# Reshaping a nanobody against a DUF695 protein

A lone arginine stands among the many acidic side chains of this site on a DUF695 domain-containing protein from Planctomycetaceae. The site spans a set of strands and a neighbouring helix, mixing charged groups with hydrophobic patches.

Target sequence: MTEQPHEPEQEWLTATAMEDEYSVLFRLLPEIPQDISTADFPARVEIIWSYTSPNATGMPGPEDQQQMNQFEEQLVEIWLKTGLGHLTMLITGNQICEWQWYLRDAELALQVLNEALADAAPLPIEFHTEADPDWYAYSNFMEQVTA

Starting nanobody: QVQLVETGGGLVQPGGSLRLSCTASGFMIIMFAMNWVRQAPGKGLEWLSGISAYDGDTYYADSVKGRFTISRDNAKNTLYLQMNSLQPDDTAVYFCAKAKRRGSGGGGSLEELGYWGQGTQVTVSS

Backbone model:
């Protein structure tokens, strides 16, 4: 049986863990696509979305979930489908949703995002960027989760 | 419940070395900025070192840079502080601290720390 590590419609890995009393749900790229070089996407960008859970679960309510889904779809359109980046991790729980992307150029990609959001209401997001040309943050985390 | 337990403190002569450990439970340390802080007798809290979530970038206060090394073992859920070239003014209670939330920035801000251990005493004396 031959596995296709760079297949366009990959099955994402799902996992859970606990943060204090809250469940945290992971959706993870299961492996680095074989048709890319990590050095071509050296800018790791973490996008932090803050929400207020409507109950004790710590998970987003339906309206927040819809807004987050629409935001993610927009990122897919402007970053993934254009070849600017790859989503590696989506982590949701305890009032925070985190997307972790690897981008060719953080400044350009964030400029494209700002232009895409110019007509939208302000979103509760923060950005953190750093160089990670070996995708070490991704690989190290995957080792922890899949061990 | 979040718990942080520091061990490894003790009495050491000037110039000596110690390795502190901090075992965490209730969360995965790879997902948070983790820090070491100390309090010398009669003094306030002094941030010493931090390690960032995920990528593990390290940061140090000028007072310990070059002598102290922060590290973690994610599989053991344990944070370490290797302390070399210890001097009497390093005498303090040493605390392990976890950032309040995921997504907090790394290193250097005591206000972003939300959970603390009970501390371990380090005494440097001849």
């Amino acid at each position: 049986m031959t596995e296709q590590p760079h297949e366009p419609e990959q099955e994402w890995l799902t996992a859970t863990a606990m943060e204090d009393e809250y469940s945290v749900l992971f959706r993870l790229l299961p492996e680095i696509p074989q048709d890319i070089s990590t050095a071509d996407f050296p800018a790791r960008v973490e996008i932090i979305w803050s929400y207020t859970s409507p109950n004790a679960t710590g998970m987003p309510g339906p309206e927040d979930q819809q807004q987050m889904n629409q935001f993610e779809e927009q990122l897919v359109e402007i970053w993934l489908k254009t070849g600017l980046g790859h989503l590696t991790m989506l982590i949701t729980g305890n009032q925070i949703c985190e997307w972790q992307w690897y981008l060719r150029d953080a400044e350009l990609a964030l400029q494209v995002l700002n232009e895409a959001l110019a007509d939208a209401a302000p979103l509760p997001i923060e950005f953190h960027t750093e160089a990670d040309p070996d995708w070490y943050a991704y690989s190290n985390f995957m080792e922890q989760v899949t061990a | 419940q979040v718990q942080l337990v520091e061990t490894g403190g003790g009495l050491v002569q000037p110039g000596g070395s110690l390795r502190l450990s901090c075992t965490a439970s209730g969360f995965m340390i790879i997902m948070f900025a983790m820090n070491w802080v100390r309090q010398a007798p009669g003094k306030g809290l002094e941030w010493l070192s931090g390690i960032s979530a995920y990528d593990g970038d390290t940061y140090y206060a000028d007072s310990v840079k070059g002598r102290f090394t922060i590290s973690r073992d994610n599989a053991k859920n344990t944070l370490y502080l290797q302390m070399n070239s210890l001097q009497p003014d390093d005498t303090a209670v040493y605390f392990c601290a976890k950032a309040k939330r995921r997504g907090s920035g790394g290193g250097g801000s005591l206000e972003e720390l939300g959970y603390w251990g009970q501390g371990t005493q380090v005494t440097v004396s001849s």

All structures and outcomes here are a model's predictions, plausible but untested by experiment. Numbering is sequential along each chain and follows no antibody scheme.

The arginine is the target's R44. At the start, the binder's CDR1 covers target F26 and F141, CDR2 lies by target E98 and E130, and CDR3 pairs its arginines with target glutamates. Each variant is built from the best design so far, called the parent, and compared with it.

## 1. Position 54

Replacing Y with L at position 54, in CDR2, gives a poorer predicted binder. The tyrosine rests against target I91 and F141 and hydrogen-bonds to E98. Leucine keeps target F141, reaches M89 and A137, and bonds to N140 through its backbone, but these contacts apparently do not make up for the lost ring and hydroxyl.

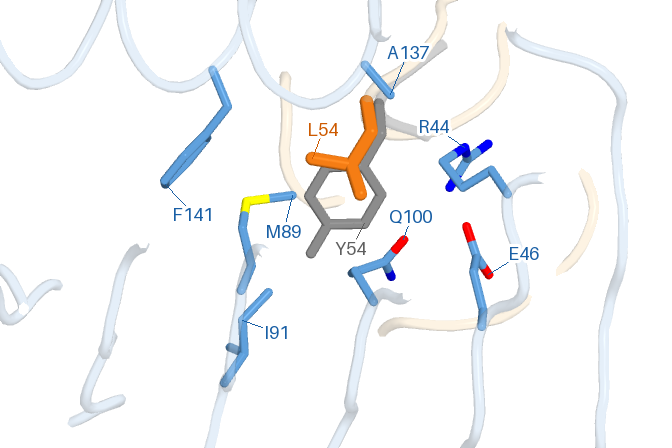
Y to L at position 54, with the old side chain gray, the new one orange, and target residues including I91 and F141 blue. Only one of the repeated predictions is pictured each time, with dashes for its possible hydrogen bonds; the text goes by what most predictions agree on, which may be fewer bonds.

## 2. Positions 102 and 115

With R to Q at position 102 and Y to F at position 115, both in CDR3, the variant underperforms in silico. Binder R102 forms salt bridges with target E19 and E98 and hydrogen-bonds to the backbone of G93 and I96. Glutamine still reaches target I96 and E98, but carries no charge. Binder Y115 only grazes target D20, so losing the arginine is the likelier cause.

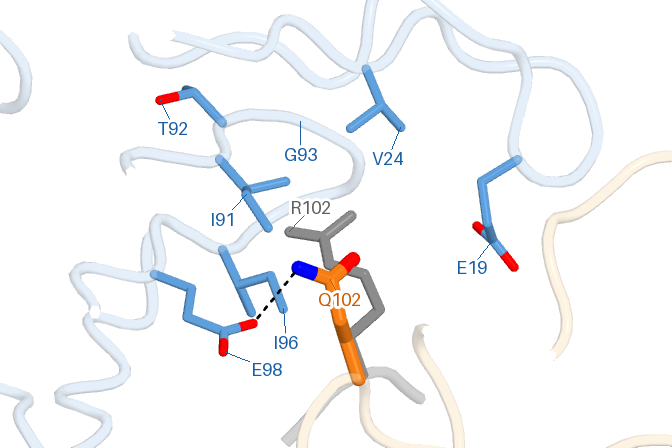
R to Q at position 102, with target E19, G93, I96 and E98.

## 3. Positions 55 and 109

D to Q at position 55 in CDR2, together with S to G at position 109 in CDR3, is predicted to improve binding. The aspartate sits close to the like charge of target E130. Glutamine removes that probable repulsion and hydrogen-bonds to target R44 and the A131 backbone. Binder position 109 makes no lasting contact, though its contribution cannot be separated. Both replacements carry forward.

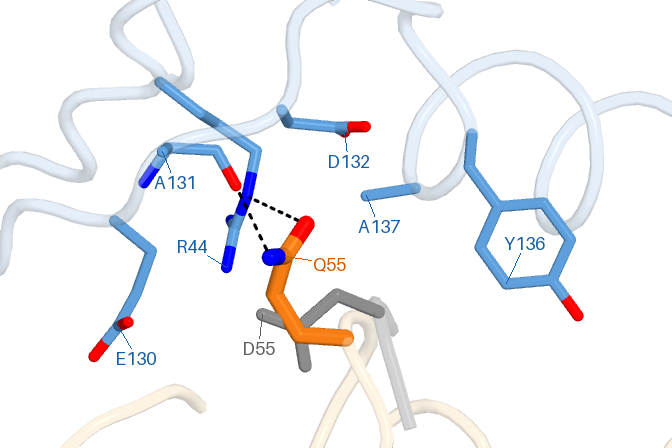
D to Q at position 55, with target R44, E130, A131 and D132.

## 4. Position 108

G to L at position 108, in CDR3, yields a better predicted binder and becomes part of the parent. Neither residue touches the target consistently, so direct contacts do not explain the gain. Binder S104 acquires a hydrogen bond to target R44, perhaps because replacing a flexible glycine helps settle the loop.

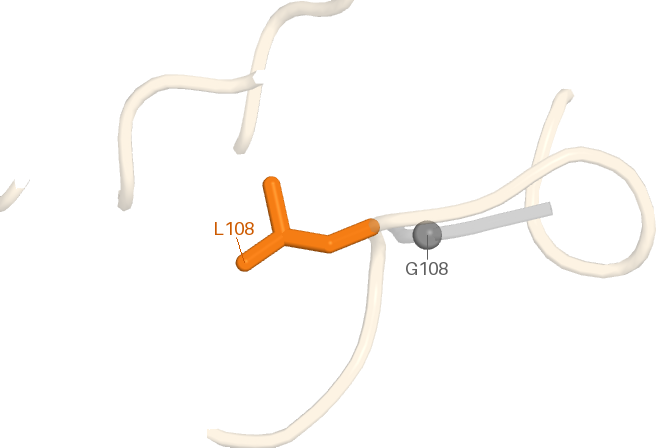
G to L at position 108, with no target residue near enough to draw.

## 5. Position 26

After G to Q at position 26, in CDR1, predicted binding is essentially unchanged. Both residues make the same hydrogen bond to target D20. It joins backbone to backbone, which probably leaves the added side chain little to do. The parent keeps its glycine.

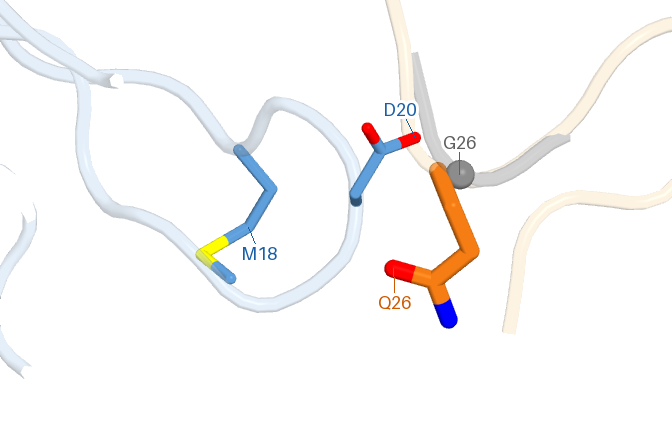
G to Q at position 26, beside target M18 and D20.

## 6. Positions 101 and 104

Combining R to H at position 101 with S to L at position 104 reduces predicted binding. In CDR3, histidine gives up the arginine's salt bridge to target E126 and its packing against I48 and I96. Leucine adds contact with target H128 and E130 but cannot reproduce the serine's side-chain hydrogen bonds to R44 and E46. Either loss could be responsible.

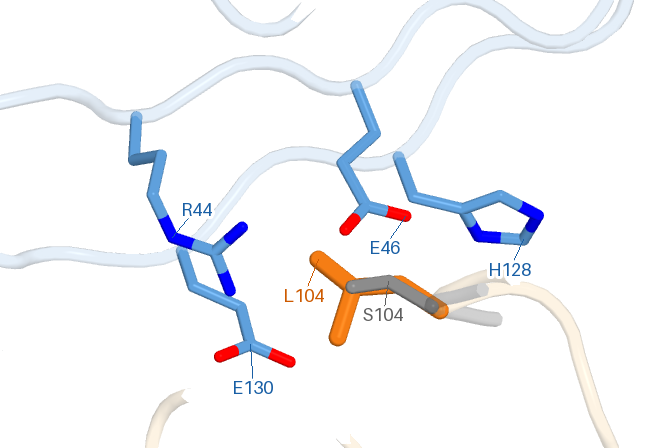
S to L at position 104, with target R44, E46, H128 and E130.

## 7. Positions 54 and 104

Y to F at position 54 and S to A at position 104 are together predicted to impair binding. Each removes a hydroxyl. Phenylalanine stays against target I91 and F141 without the hydrogen bond to E98, while alanine lets go of target R44 and E46. At least one of these hydroxyls seems to matter.

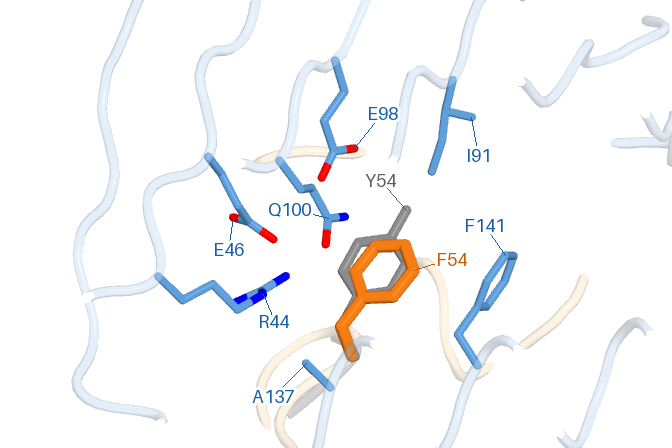
Y to F at position 54, with target I91, E98, Q100 and F141.

## 8. Positions 55 and 57

The variant with Q to L at position 55 and D to R at position 57 outperforms the parent in silico. Leucine trades the glutamine's hydrogen bonds for added packing against Y136 and A137 on the target helix. Arginine turns a like-charge encounter with target E130 into a salt bridge and takes over the bond to the A131 backbone.

The CDR2 pair appears to divide the work between nonpolar and polar contacts, although neither replacement is tested alone. Nearby, binder Y54 now meets target R44 and hydrogen-bonds to Q100. Both replacements are kept.

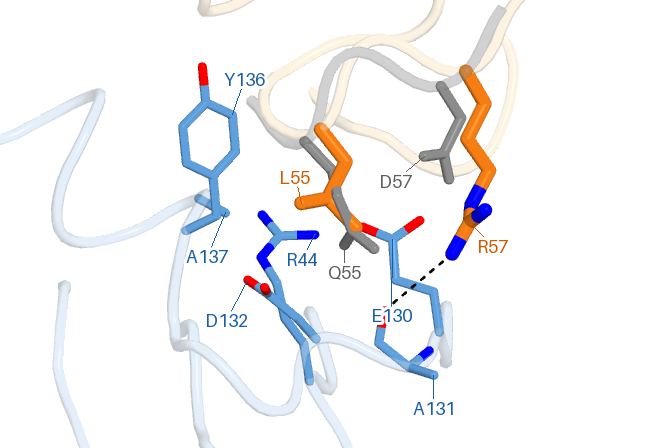
Q to L at position 55 and D to R at position 57, with target E130, A131, Y136 and A137.

## 9. Position 27

F to I at position 27, in CDR1, leaves predicted binding about the same. Phenylalanine only brushes target M18 and E19, whereas isoleucine settles against E19. Small gains and losses elsewhere may cancel: binder M28 reaches target Q144, but binder M31 leaves target I91. The parent stands.

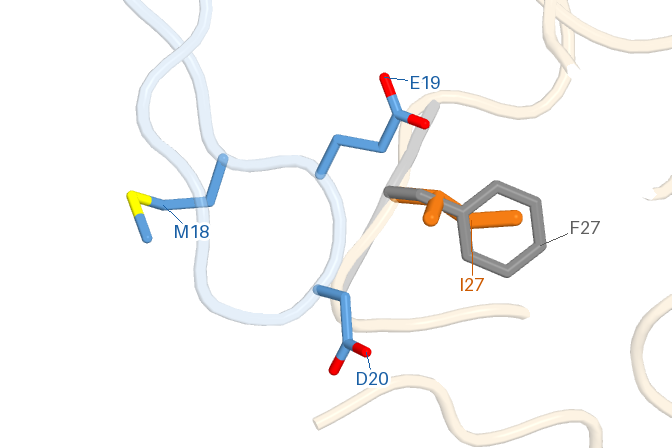
F to I at position 27, beside target M18, E19 and D20.

## 10. Position 101

R to I at position 101 makes a far poorer predicted binder. The salt bridge to target E126 and the packing against I96 disappear. Isoleucine makes only glancing contact with target R44, E130 and A137, a different part of the site, which suggests a shifted pose. This single replacement points to the arginine as an anchor for CDR3.

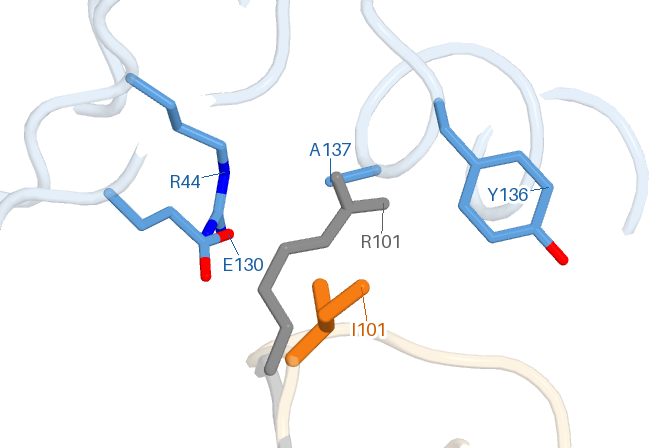
R to I at position 101, with the old binder overlaid on the new pose near target R44, E130 and A137.

## 11. Positions 31 and 32

With M to R at position 31 and F to Y at position 32, predicted binding is greatly reduced. In the parent's CDR1, methionine lies against target F26, I91 and F141, and phenylalanine against target E19. The variant cannot be placed reliably on the target, so its contacts are unknown. Pushing a charge into a hydrophobic patch is a plausible cause, but the tyrosine may contribute.

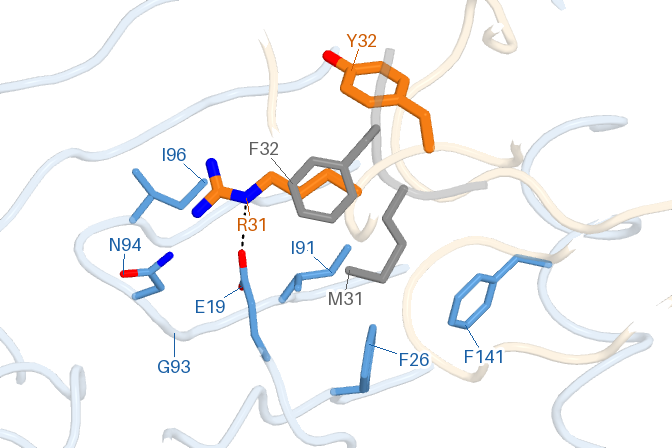
M to R at position 31 and F to Y at position 32, with target E19, F26, I91 and F141.

## 12. Positions 54 and 104

Pairing Y to D at position 54 with S to Y at position 104 is predicted to impair binding severely. Aspartate gains a salt bridge to target R44 but sits near E46 and E98, whose negative charges probably repel it. The new tyrosine keeps a backbone bond to target E46 while losing the serine's side-chain hydrogen bonds.

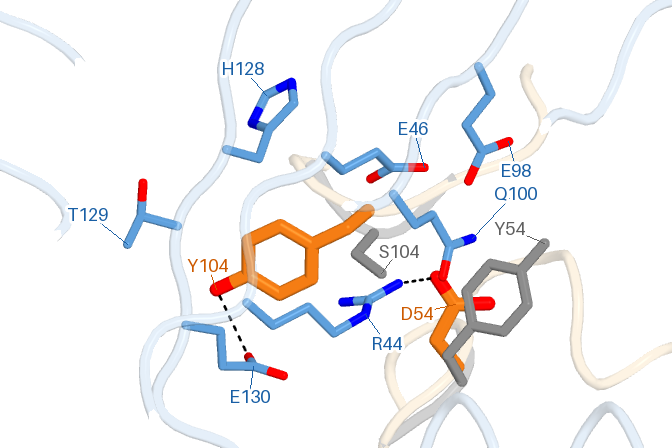
Y to D at position 54 and S to Y at position 104, with target R44, E46, E98 and H128.

## 13. Positions 54 and 104

Y to F at position 54 and S to A at position 104, now made in the current parent, again give a poorer predicted binder. Phenylalanine nestles among target M89, I91, Q100 and F141 but cannot hydrogen-bond to Q100. Alanine retains only the backbone bond to target E46. Extra nonpolar contact does not appear to repay the lost polar bonds.

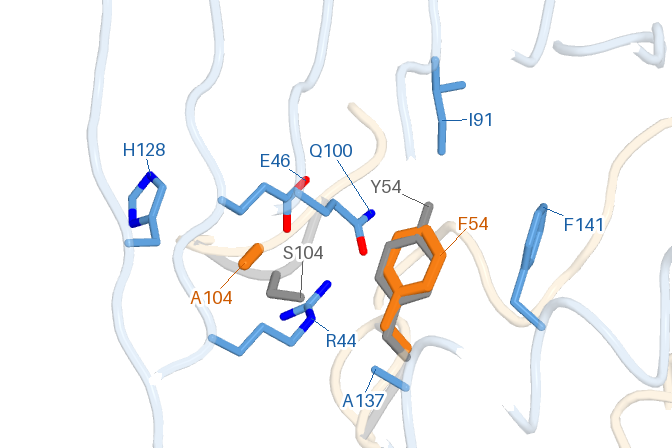
Y to F at position 54 and S to A at position 104, with target R44, E46, Q100 and F141.

## 14. Positions 54 and 55

Carrying Y to D at position 54 and L to V at position 55, this variant underperforms by a wide margin in silico. Aspartate again pairs with target R44 while approaching E46 and E98, and the shorter valine no longer reaches target Y136 or A137. A salt bridge seems to offer little when it comes with nearby like charges and reduced packing.

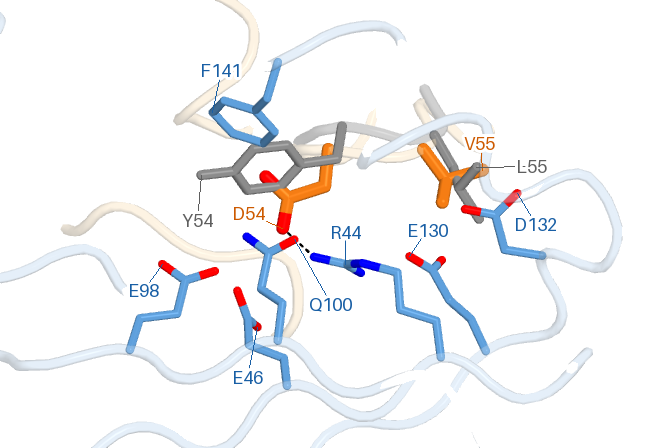
Y to D at position 54 and L to V at position 55, with target R44, E46, E98 and E130.

## 15. Position 54

Y to V at position 54 sharply reduces predicted binding. Valine touches target R44, A137 and F141 but loses both the packing and the hydrogen bond with Q100. Since no charge is introduced, the result suggests that the tyrosine's reach and hydroxyl are valuable in their own right.

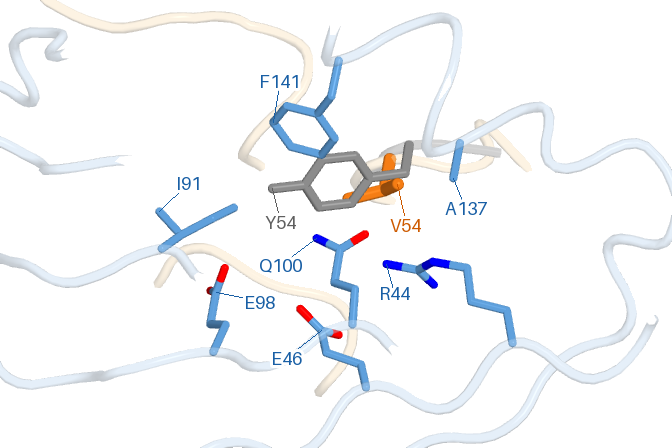
Y to V at position 54, with target R44, Q100, A137 and F141.

## 16. Position 54

Y to E at position 54 produces a much poorer predicted binder. Glutamate keeps contact only with target R44, losing Q100 and F141. It lacks the ring's broad surface, and its charge probably suits the neighbourhood of target E46 and E98 poorly.

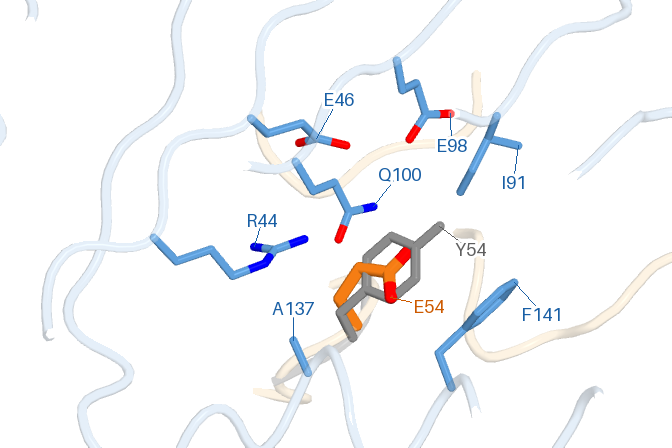
Y to E at position 54, with target R44, E46, E98, Q100 and F141.

## The final design and what the target favors

The best design is variant 8, a far better predicted binder than the start. Overall it carries D to L at position 55, D to R at position 57, G to L at position 108 and S to G at position 109.

Final sequence: QVQLVETGGGLVQPGGSLRLSCTASGFMIIMFAMNWVRQAPGKGLEWLSGISAYLGRTYYADSVKGRFTISRDNAKNTLYLQMNSLQPDDTAVYFCAKAKRRGSGGGLGLEELGYWGQGTQVTVSS

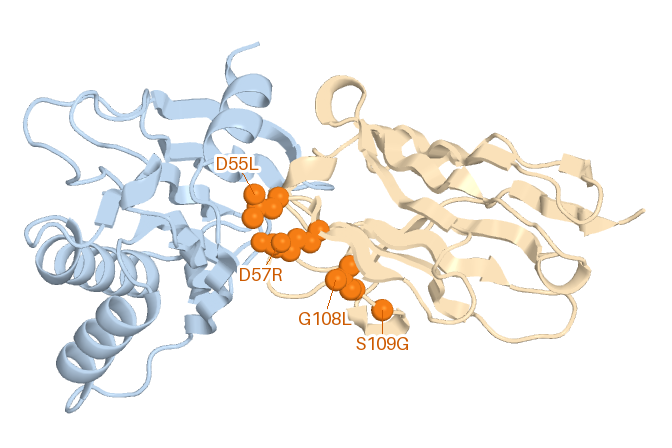
The final complex, with the target pale blue, the binder pale orange and side chains that differ from the start as orange spheres.

The predictions favor positive charge facing the target's glutamates: binder R101 at target E126, binder R102 at target E19 and E98, and binder R57 at target E130. Of these, only R101 is tested alone. They also favor nonpolar side chains at binder position 31, against target F26, I91 and F141, and at binder position 55, beside the helix, though both inferences rest on paired replacements.

Around target R44, the preferred binder residues are tyrosine at position 54, which both packs and hydrogen-bonds, and probably a small hydroxyl-bearing residue at position 104. Leucine at binder position 108 seems to help indirectly. The predictions argue against acidic residues at binder positions 54, 55 and 57, against shrinking the tyrosine or removing the CDR3 arginines, and, more tentatively, against placing a charge in the hydrophobic patch.